Biochemist: The target is an anti-sigma factor antagonist from Chlorobiaceae, or possibly one domain of it, and the binder is a nanobody.

The target sequence: MIISENTFNNITVIALQGTLDARNAPQLKQFNSAGAAANSIVINLSEVDFLDSSGLGAIVSITRLKRSQGGDVILACMNDKVRNVFEITHVYKLFDIYDDVEAATLNAEKKQTSL

The starting nanobody: QVQLVESGGSLVQPGGSLRLSCAASGRTSDTKVMGWFRQAPGKEREFVAAINLYNDRTNYADSAKGRFTLSRDNTKNTVYLQMNSLKPDDTAVYYCAAAGRWYGFTSAENYDYWGQGTQVTVSS

The predicted pose of the binder on its target:
């Protein structure tokens, strides 16, 4: 799994590429310290080829940590495979989810009330 | 099979306020998003606001931000659009819509059910 970091509209955007599963979940969790603790981030899922329950658990875990610090995690650009996992598990209910990065970053900006 | 009934459309003066209602009935258990769209004469139907029924989060078009508020009652089958500081450019037929999907809520083609519309006219 490749993790890249960019800034769009002054919001950190984490792009994930490849497989997010039990083997790769720890790599994503290491980014729980990226950026300022209270800042909201966007995770771009457009290049995720495979996502299982362990990978999904990692996304939920970093989101809960980020929320405990006053921030949030907003999800963007799910493909059909990722959407199906979120649908079956009902995990979509936990997140703000957008079809594009720009919309997601505008939502993330609103959530940065401490800045 | 979801039926949507809008109400509250009226003629108002510029700067006035209206509250639109949309009551949903039928098989509403699979509905995840309810939204408002509007269509002025000669224009395409445009997104106004949407609410996620499973977490009550709301999203607004730029034209609606700061003036319109989308909410729902405790039954979760009726949504309201409170429209303040109305302008002549807000004149349109306002449509309620419902979708079984939780994404793509700004695009009218992603909504499965539509109301008949309620006319809002803002004129002096």
């Amino acid at each position: 799994m490749i993790i890249s970091e960019n800034t769009f509209n002054n919001i950190t955007v984490i792009a994930l590429q490849g497989t997010l599963d039990a083997r790769n979940a720890p790599q994503l969790k290491q980014f729980n310290s990226a950026g300022a603790a209270a800042n909201s981030i966007v995770i771009n899922l457009s290049e995720v080829d495979f996502l299982d329950s362990s990978g999904l658990g990692a996304i939920v875990s970093i989101t809960r940590l980020k929320r405990s610090q006053g921030g949030d995690v907003i999800l963007a650009c799910m493909n059909d495979k990722v959407r199906n996992v979120f649908e079956i598990t009902h995990v979509y209910k936990l997140f703000d989810i957008y079809d594009d990065v720009e919309a997601a970053t505008l939502n993330a900006e609103k959530k940065q009330t401490s800045l | 099979q979801v039926q949507l009934v809008e109400s509250g459309g009226s003629l108002v003066q510029p700067g006035g306020s209206l509250r639109l209602s949309c009551a949903a009935s039928g098989r509403t258990s699979d509905t995840k998003v309810m939204g408002w769209f509007r269509q002025a004469p000669g224009k395409e139907r445009e997104f106004v606001a949407a609410i996620n029924l499973y977490n009550d989060r709301t999203n607004y078009a730029d034209s609606a931000k700061g003036r319109f508020t989308l909410s729902r009652d405790n039954t979760k089958n009726t949504v309201y659009l409170q429209m303040n500081s109305l302008k002549p450019d807000d004149t349109a037929v306002y449509y309620c819509a419902a979708a079984g999907r939780w994404y793509g809520f700004t695009s009218a083609e992603n909504y499965d059910y539509w109301g008949q519309g309620t006319q809002v006219t803002v004129s002096s």

Where is the site?

Structural biologist: It centres on the target's loop from F95 to D99, with M78 and the helical residues R83, F86, E87, Y92 and K93 alongside. The nanobody's CDR2 lies against target K93, D96 and Y98, while CDR3 sets a tryptophan against a largely hydrophobic patch. Every structure and outcome here is computed, and none rests on a binding measurement.

Biochemist: Trial 1 is N55Y in CDR2, where the asparagine hydrogen-bonds to the backbone of target K93. What happens?

Structural biologist: It comes out behind the starting design in the prediction. The variant cannot be placed reliably, so I can only infer that tyrosine fails to replace the amide's backbone bond.

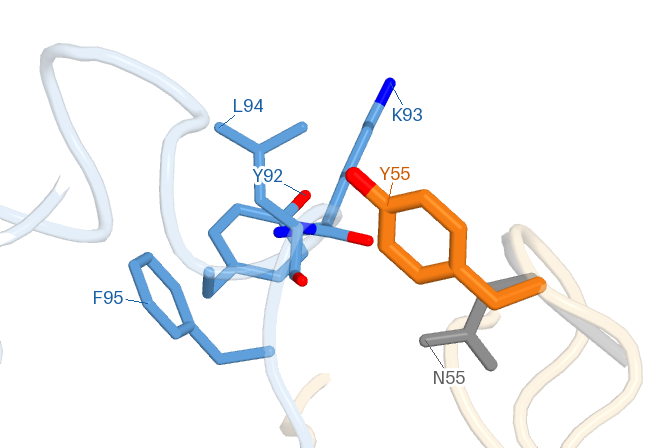
N55Y overlaid on the earlier pose near target K93 and L94, with the old side chain gray, the new one orange and target residues blue. Only one of the repeated predictions is pictured each time, with dashes for its possible hydrogen bonds; the text goes by what most predictions agree on, which may be fewer bonds.

Biochemist: Trial 2 is W102F in CDR3. That tryptophan rests against target M78, R83, F86, E87, Y92 and I97, and hydrogen-bonds to E87.

Structural biologist: Predicted affinity is lower, and the binding mode is uncertain. Phenylalanine probably covers less of the patch, and it has no ring NH to offer the glutamate.

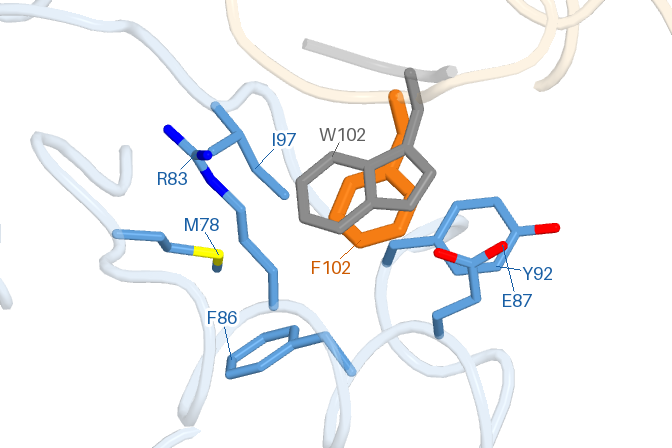
W102F among target M78, F86, E87 and Y92.

Biochemist: What about trial 3, R57Y in CDR2? The arginine forms a salt bridge with target D96, but lies near the target's positive R67 and K111.

Structural biologist: This is a poorer predicted binder, with no dependable pose. Tyrosine removes the charge repulsion, but it also gives up the salt bridge, and its rigid ring may fit badly.

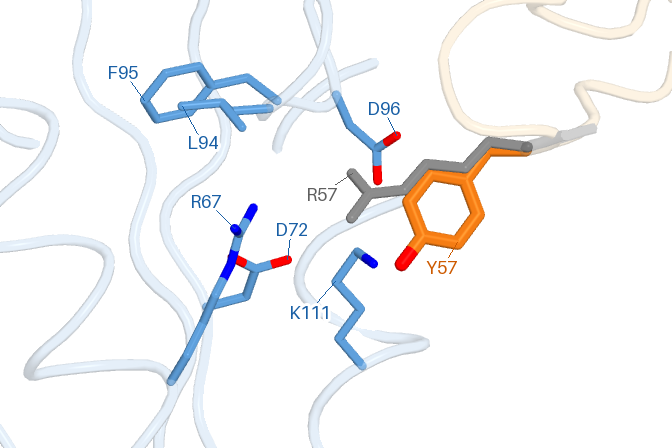
R57Y superimposed on the earlier pose beside target R67, D96 and K111.

Biochemist: Trial 4 combines K32A, R57K and F105Y. In CDR1, K32 pairs with target E87 and leans on Y92. Binder R57 pairs with target D96, and F105 in CDR3 lies against target Y98.

Structural biologist: The combination is inferior by the score, and its placement is unresolved. Losing the CDR1 salt bridge could matter, but the blame cannot be assigned to any one mutation.

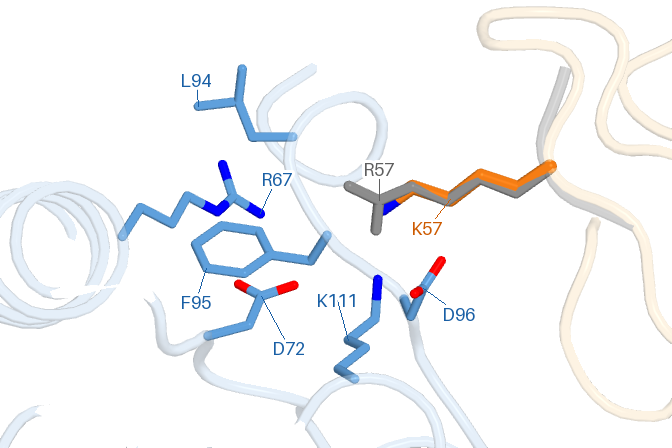
R57K laid onto the earlier pose near target D72 and D96.

Biochemist: Trial 5, W102Y, returns to the tryptophan that covers the hydrophobic patch and bonds to target E87.

Structural biologist: It falls behind in the prediction, without a trustworthy pose. Tyrosine is aromatic and can donate a hydrogen bond, which suggests that the indole's particular size and geometry matter.

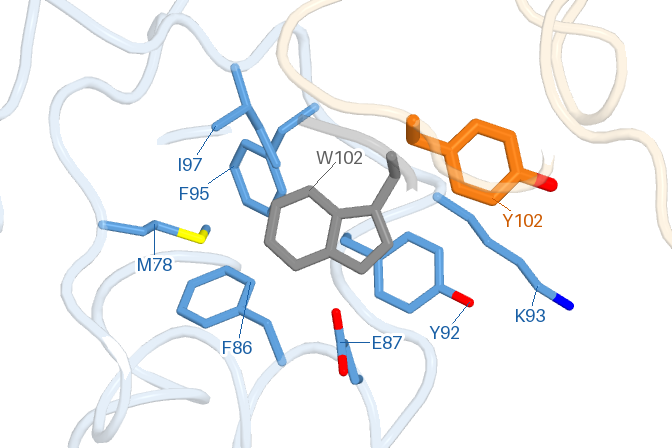
W102Y with target F86, E87, Y92 and I97.

Biochemist: Trial 6 is F105T, replacing the ring that lies against target Y98.

Structural biologist: Predicted affinity is about the same, and the starting design remains the current lead. Threonine only grazes target D99, and binder N59 loses its hydrogen bond to target Y98. The phenyl ring appears dispensable.

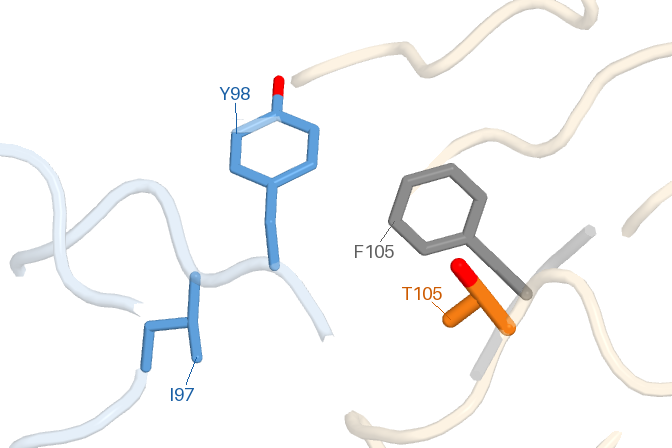
F105T beside target I97 and Y98.

Biochemist: In trial 7, R57S replaces the arginine paired with target D96. How does it fare?

Structural biologist: It is a poorer predicted binder, and no clear pose emerges. Serine may be too short to make contacts that compensate for the salt bridge.

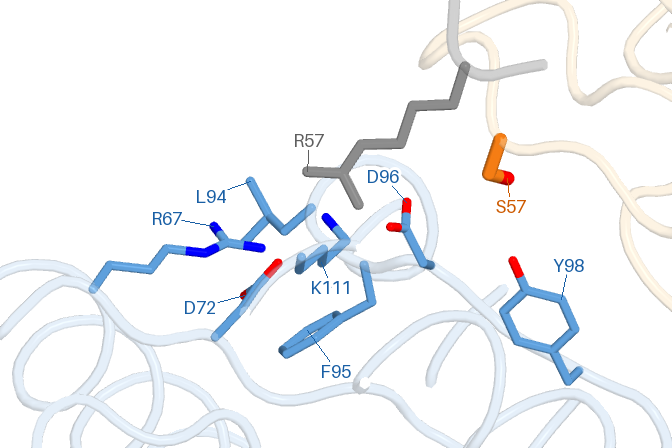
R57S near target D96, Y98 and K111.

Biochemist: Trial 8 is W102V, putting a branched aliphatic residue where the indole meets target M78, F86 and their neighbours.

Structural biologist: Predicted affinity is lower, with the docking left uncertain. As with the aromatic replacements, the side chain probably cannot span the patch, however hydrophobic it is.

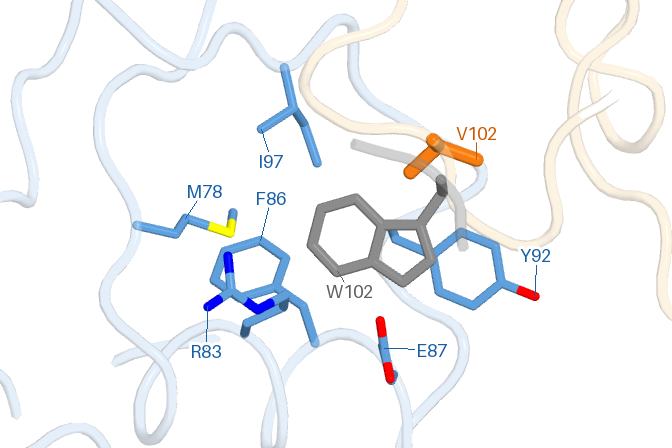
W102V among target M78, F86, Y92 and I97.

Biochemist: Trial 9 is R57N, again at the arginine that pairs with target D96 close to R67 and K111.

Structural biologist: It comes out ahead in the prediction and becomes the current lead. The pose shifts, with N57 resting on target D96 and hydrogen-bonding to target Y98 and N107. Binder N55 trades its bond to target K93 for bonds to the target's F95 backbone and D96. A neutral amide plausibly relieves the repulsion while reaching partners that suit neither serine nor tyrosine.

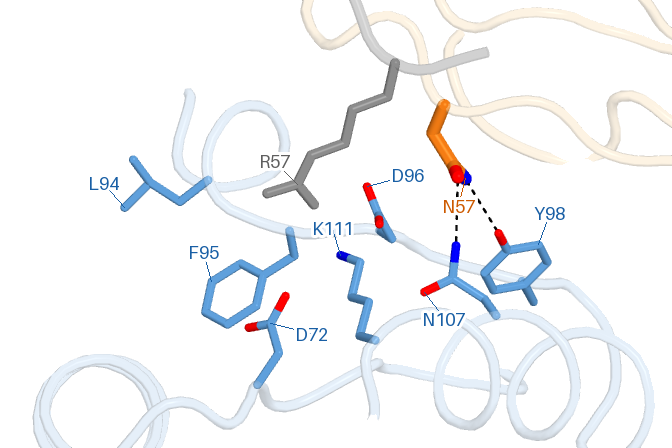
R57N with target D96, Y98 and N107.

Biochemist: Trial 10 adds Y54S, N55R and Y103W. Binder Y54 lies against target Y92 and K93, binder N55 bonds to target F95 and D96, and Y103 in CDR3 rests on target R83.

Structural biologist: Predicted affinity is far higher, and all three mutations join R57N in the current lead. R55 forms salt bridges with target D72 and D96, bonds to the backbone of target L94, and lies along L94 to D96. Those gains apparently outweigh its closeness to target R67 and K111.

Binder S54 only brushes target K93, while W103 keeps the contact with target R83. The backbone of binder T58 gains a hydrogen bond to target Y98, and N57 loses its bond to target N107. The arginine looks influential, but this trial cannot separate the mutations.

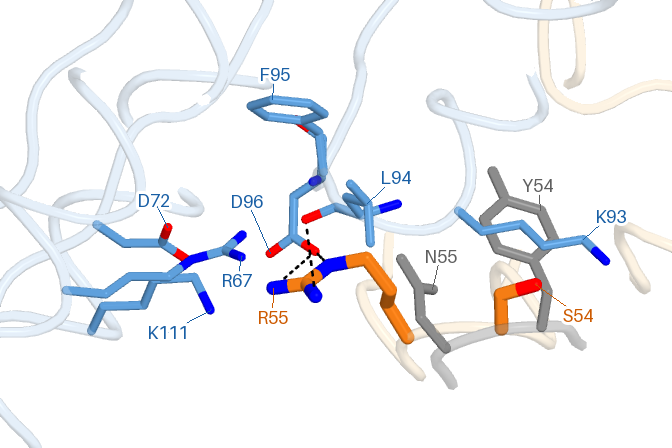
N55R and Y54S near target D72, K93, L94 and D96.

Biochemist: Trial 11 is the lone reversion R55N, at the residue bridging target D72 and D96.

Structural biologist: It comes out far behind the current lead in the prediction and has no reliable pose. That isolates the arginine as important in this background, probably because asparagine lacks the charge and reach to engage those aspartates together.

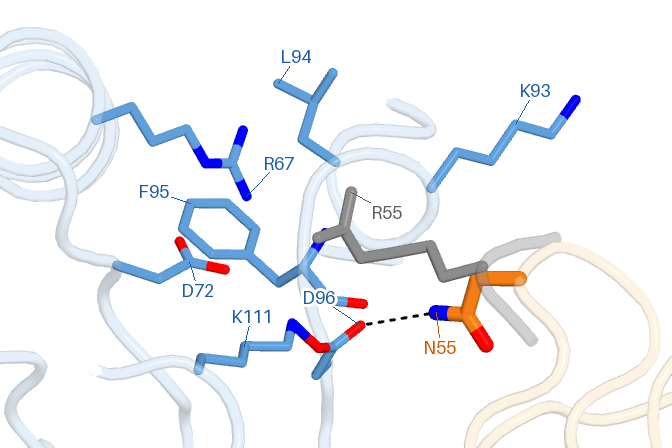
R55N beside target D72, L94 and D96.

Biochemist: Trial 12 is N57H. The asparagine sits against target D96 and Y98 and hydrogen-bonds to the latter.

Structural biologist: The variant is a far poorer predicted binder, and its contacts cannot be read with confidence. Histidine can hydrogen-bond too, but its ring may not fit where the compact amide does.

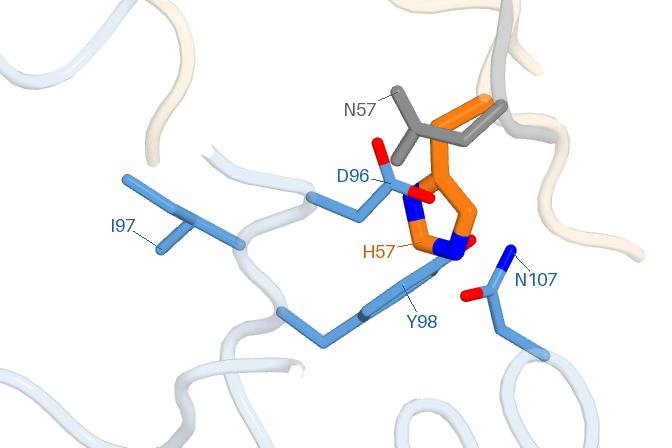
N57H overlaid on the earlier pose near target D96, Y98 and N107.

Biochemist: And trial 13, G104A? This CDR3 glycine bonds through its backbone to target D99.

Structural biologist: By the score, it is inferior. Alanine makes no consistent contact with the target. Binder R55 also loses its salt bridge to target D72, its bond to target L94 and its packing against target D96. The added methyl may alter the loop's shape enough to disturb how CDR2 sits.

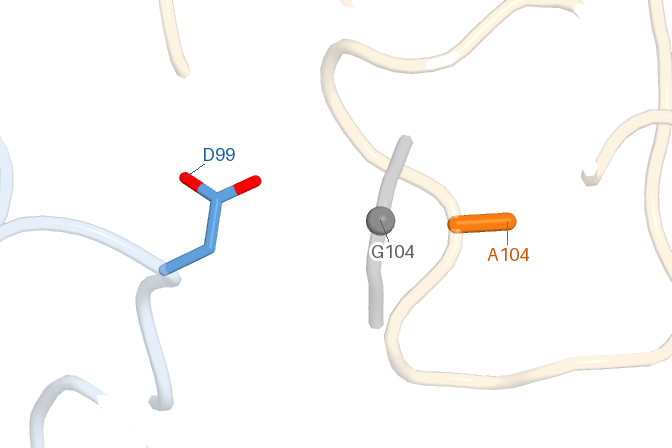
G104A next to target D99.

Biochemist: Trial 14, W103E, swaps the ring resting on target R83 for a negative charge.

Structural biologist: Predicted affinity is far lower, and no convincing pose remains. Glutamate could in principle pair with arginine, but this position seems to favor a broad ring lying against it. The target's nearby D80 and D99 may also repel an acid.

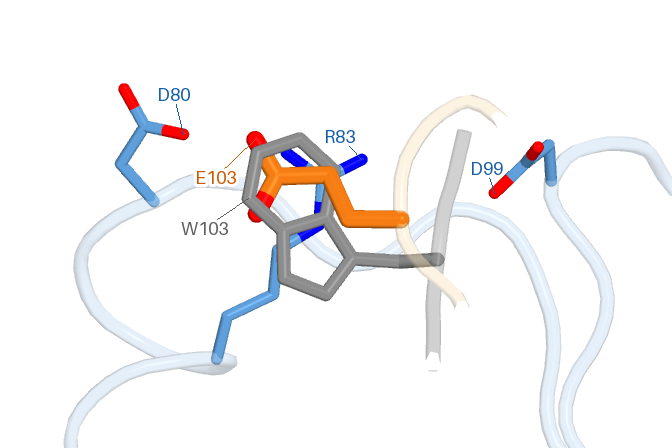
W103E superimposed on the earlier pose with target D80, R83 and D99.

Biochemist: Trial 15 is R55L. Besides its salt bridges, the arginine runs along target L94, F95 and D96.

Structural biologist: Leucine lands far behind in the prediction, with its placement unsettled. It offers nothing to the aspartates or the backbone, so hydrophobic packing alone is probably insufficient.

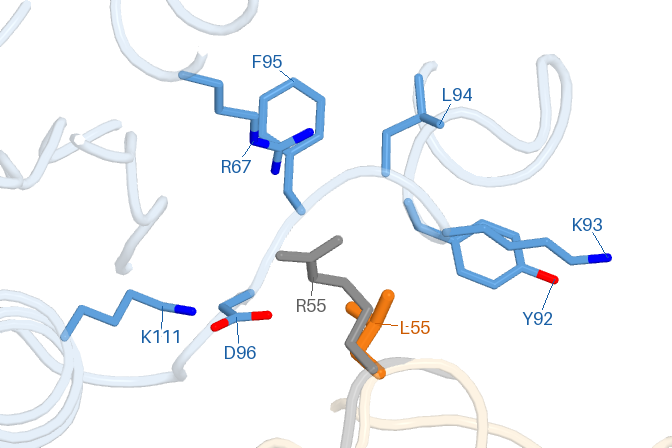
R55L laid onto the earlier pose beside target L94, F95 and D96.

Biochemist: Trial 16 is R55K, with another positive residue in place of the one paired with target D72 and D96.

Structural biologist: It is far inferior by the score and lacks a credible pose. Charge alone seems inadequate. Arginine's flat guanidinium can donate hydrogen bonds in an arrangement that lysine's amine cannot reproduce.

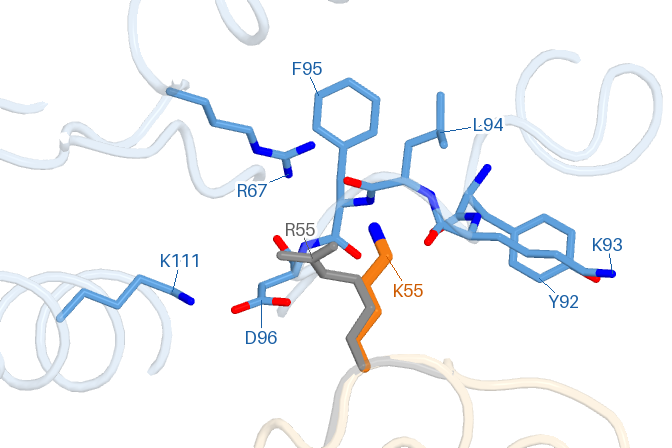
R55K overlaid on the earlier pose near target R67, L94 and D96.

Biochemist: Trial 17 is F105A. In the current lead, the ring only skims target I97, Y98 and D99.

Structural biologist: This is a better predicted binder, and it becomes the current lead. Alanine just brushes target D99, and binder R55 loses its bond to the backbone of target L94. The contacts do not explain the gain, though the neutral result with threonine also suggests that the ring is unnecessary.

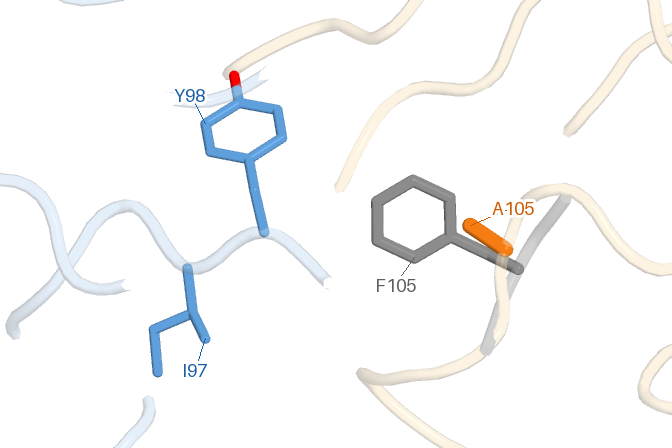
F105A beside target I97 and Y98.

Biochemist: Which design is best overall?

Structural biologist: The one carrying Y54S, N55R, R57N, Y103W and F105A. It comes out far ahead of the start in the prediction, with a confidently modelled interface.

Its sequence: QVQLVESGGSLVQPGGSLRLSCAASGRTSDTKVMGWFRQAPGKEREFVAAINLSRDNTNYADSAKGRFTLSRDNTKNTVYLQMNSLKPDDTAVYYCAAAGRWWGATSAENYDYWGQGTQVTVSS

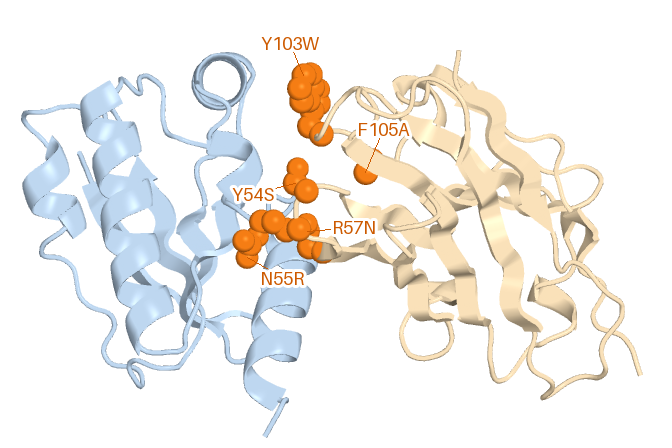
The whole final complex, with the target pale blue, the binder pale orange and side chains that differ from the start as orange spheres.

Biochemist: So what does this target want from a binder?

Structural biologist: In CDR2, the predictions favor arginine at 55 to bridge target D72 and D96, and asparagine at 57 to sit on target D96 and bond to Y98. In CDR3, they favor tryptophan at 102 to cover the hydrophobic patch and bond to target E87, an aromatic ring at 103 against target R83, and glycine at 104 for the backbone bond to target D99. Alanine suits binder position 105. Serine at 54 and tryptophan at 103 are compatible, though neither is tested alone against the original tyrosine.

The predictions disfavor smaller residues at binder position 102, an acid at 103 and even a methyl at 104. They also disfavor lysine, leucine, tyrosine or a return to asparagine at 55, and serine, tyrosine or histidine at 57. At these anchors, shape and hydrogen-bond geometry appear to matter beyond simply keeping a charge or a ring.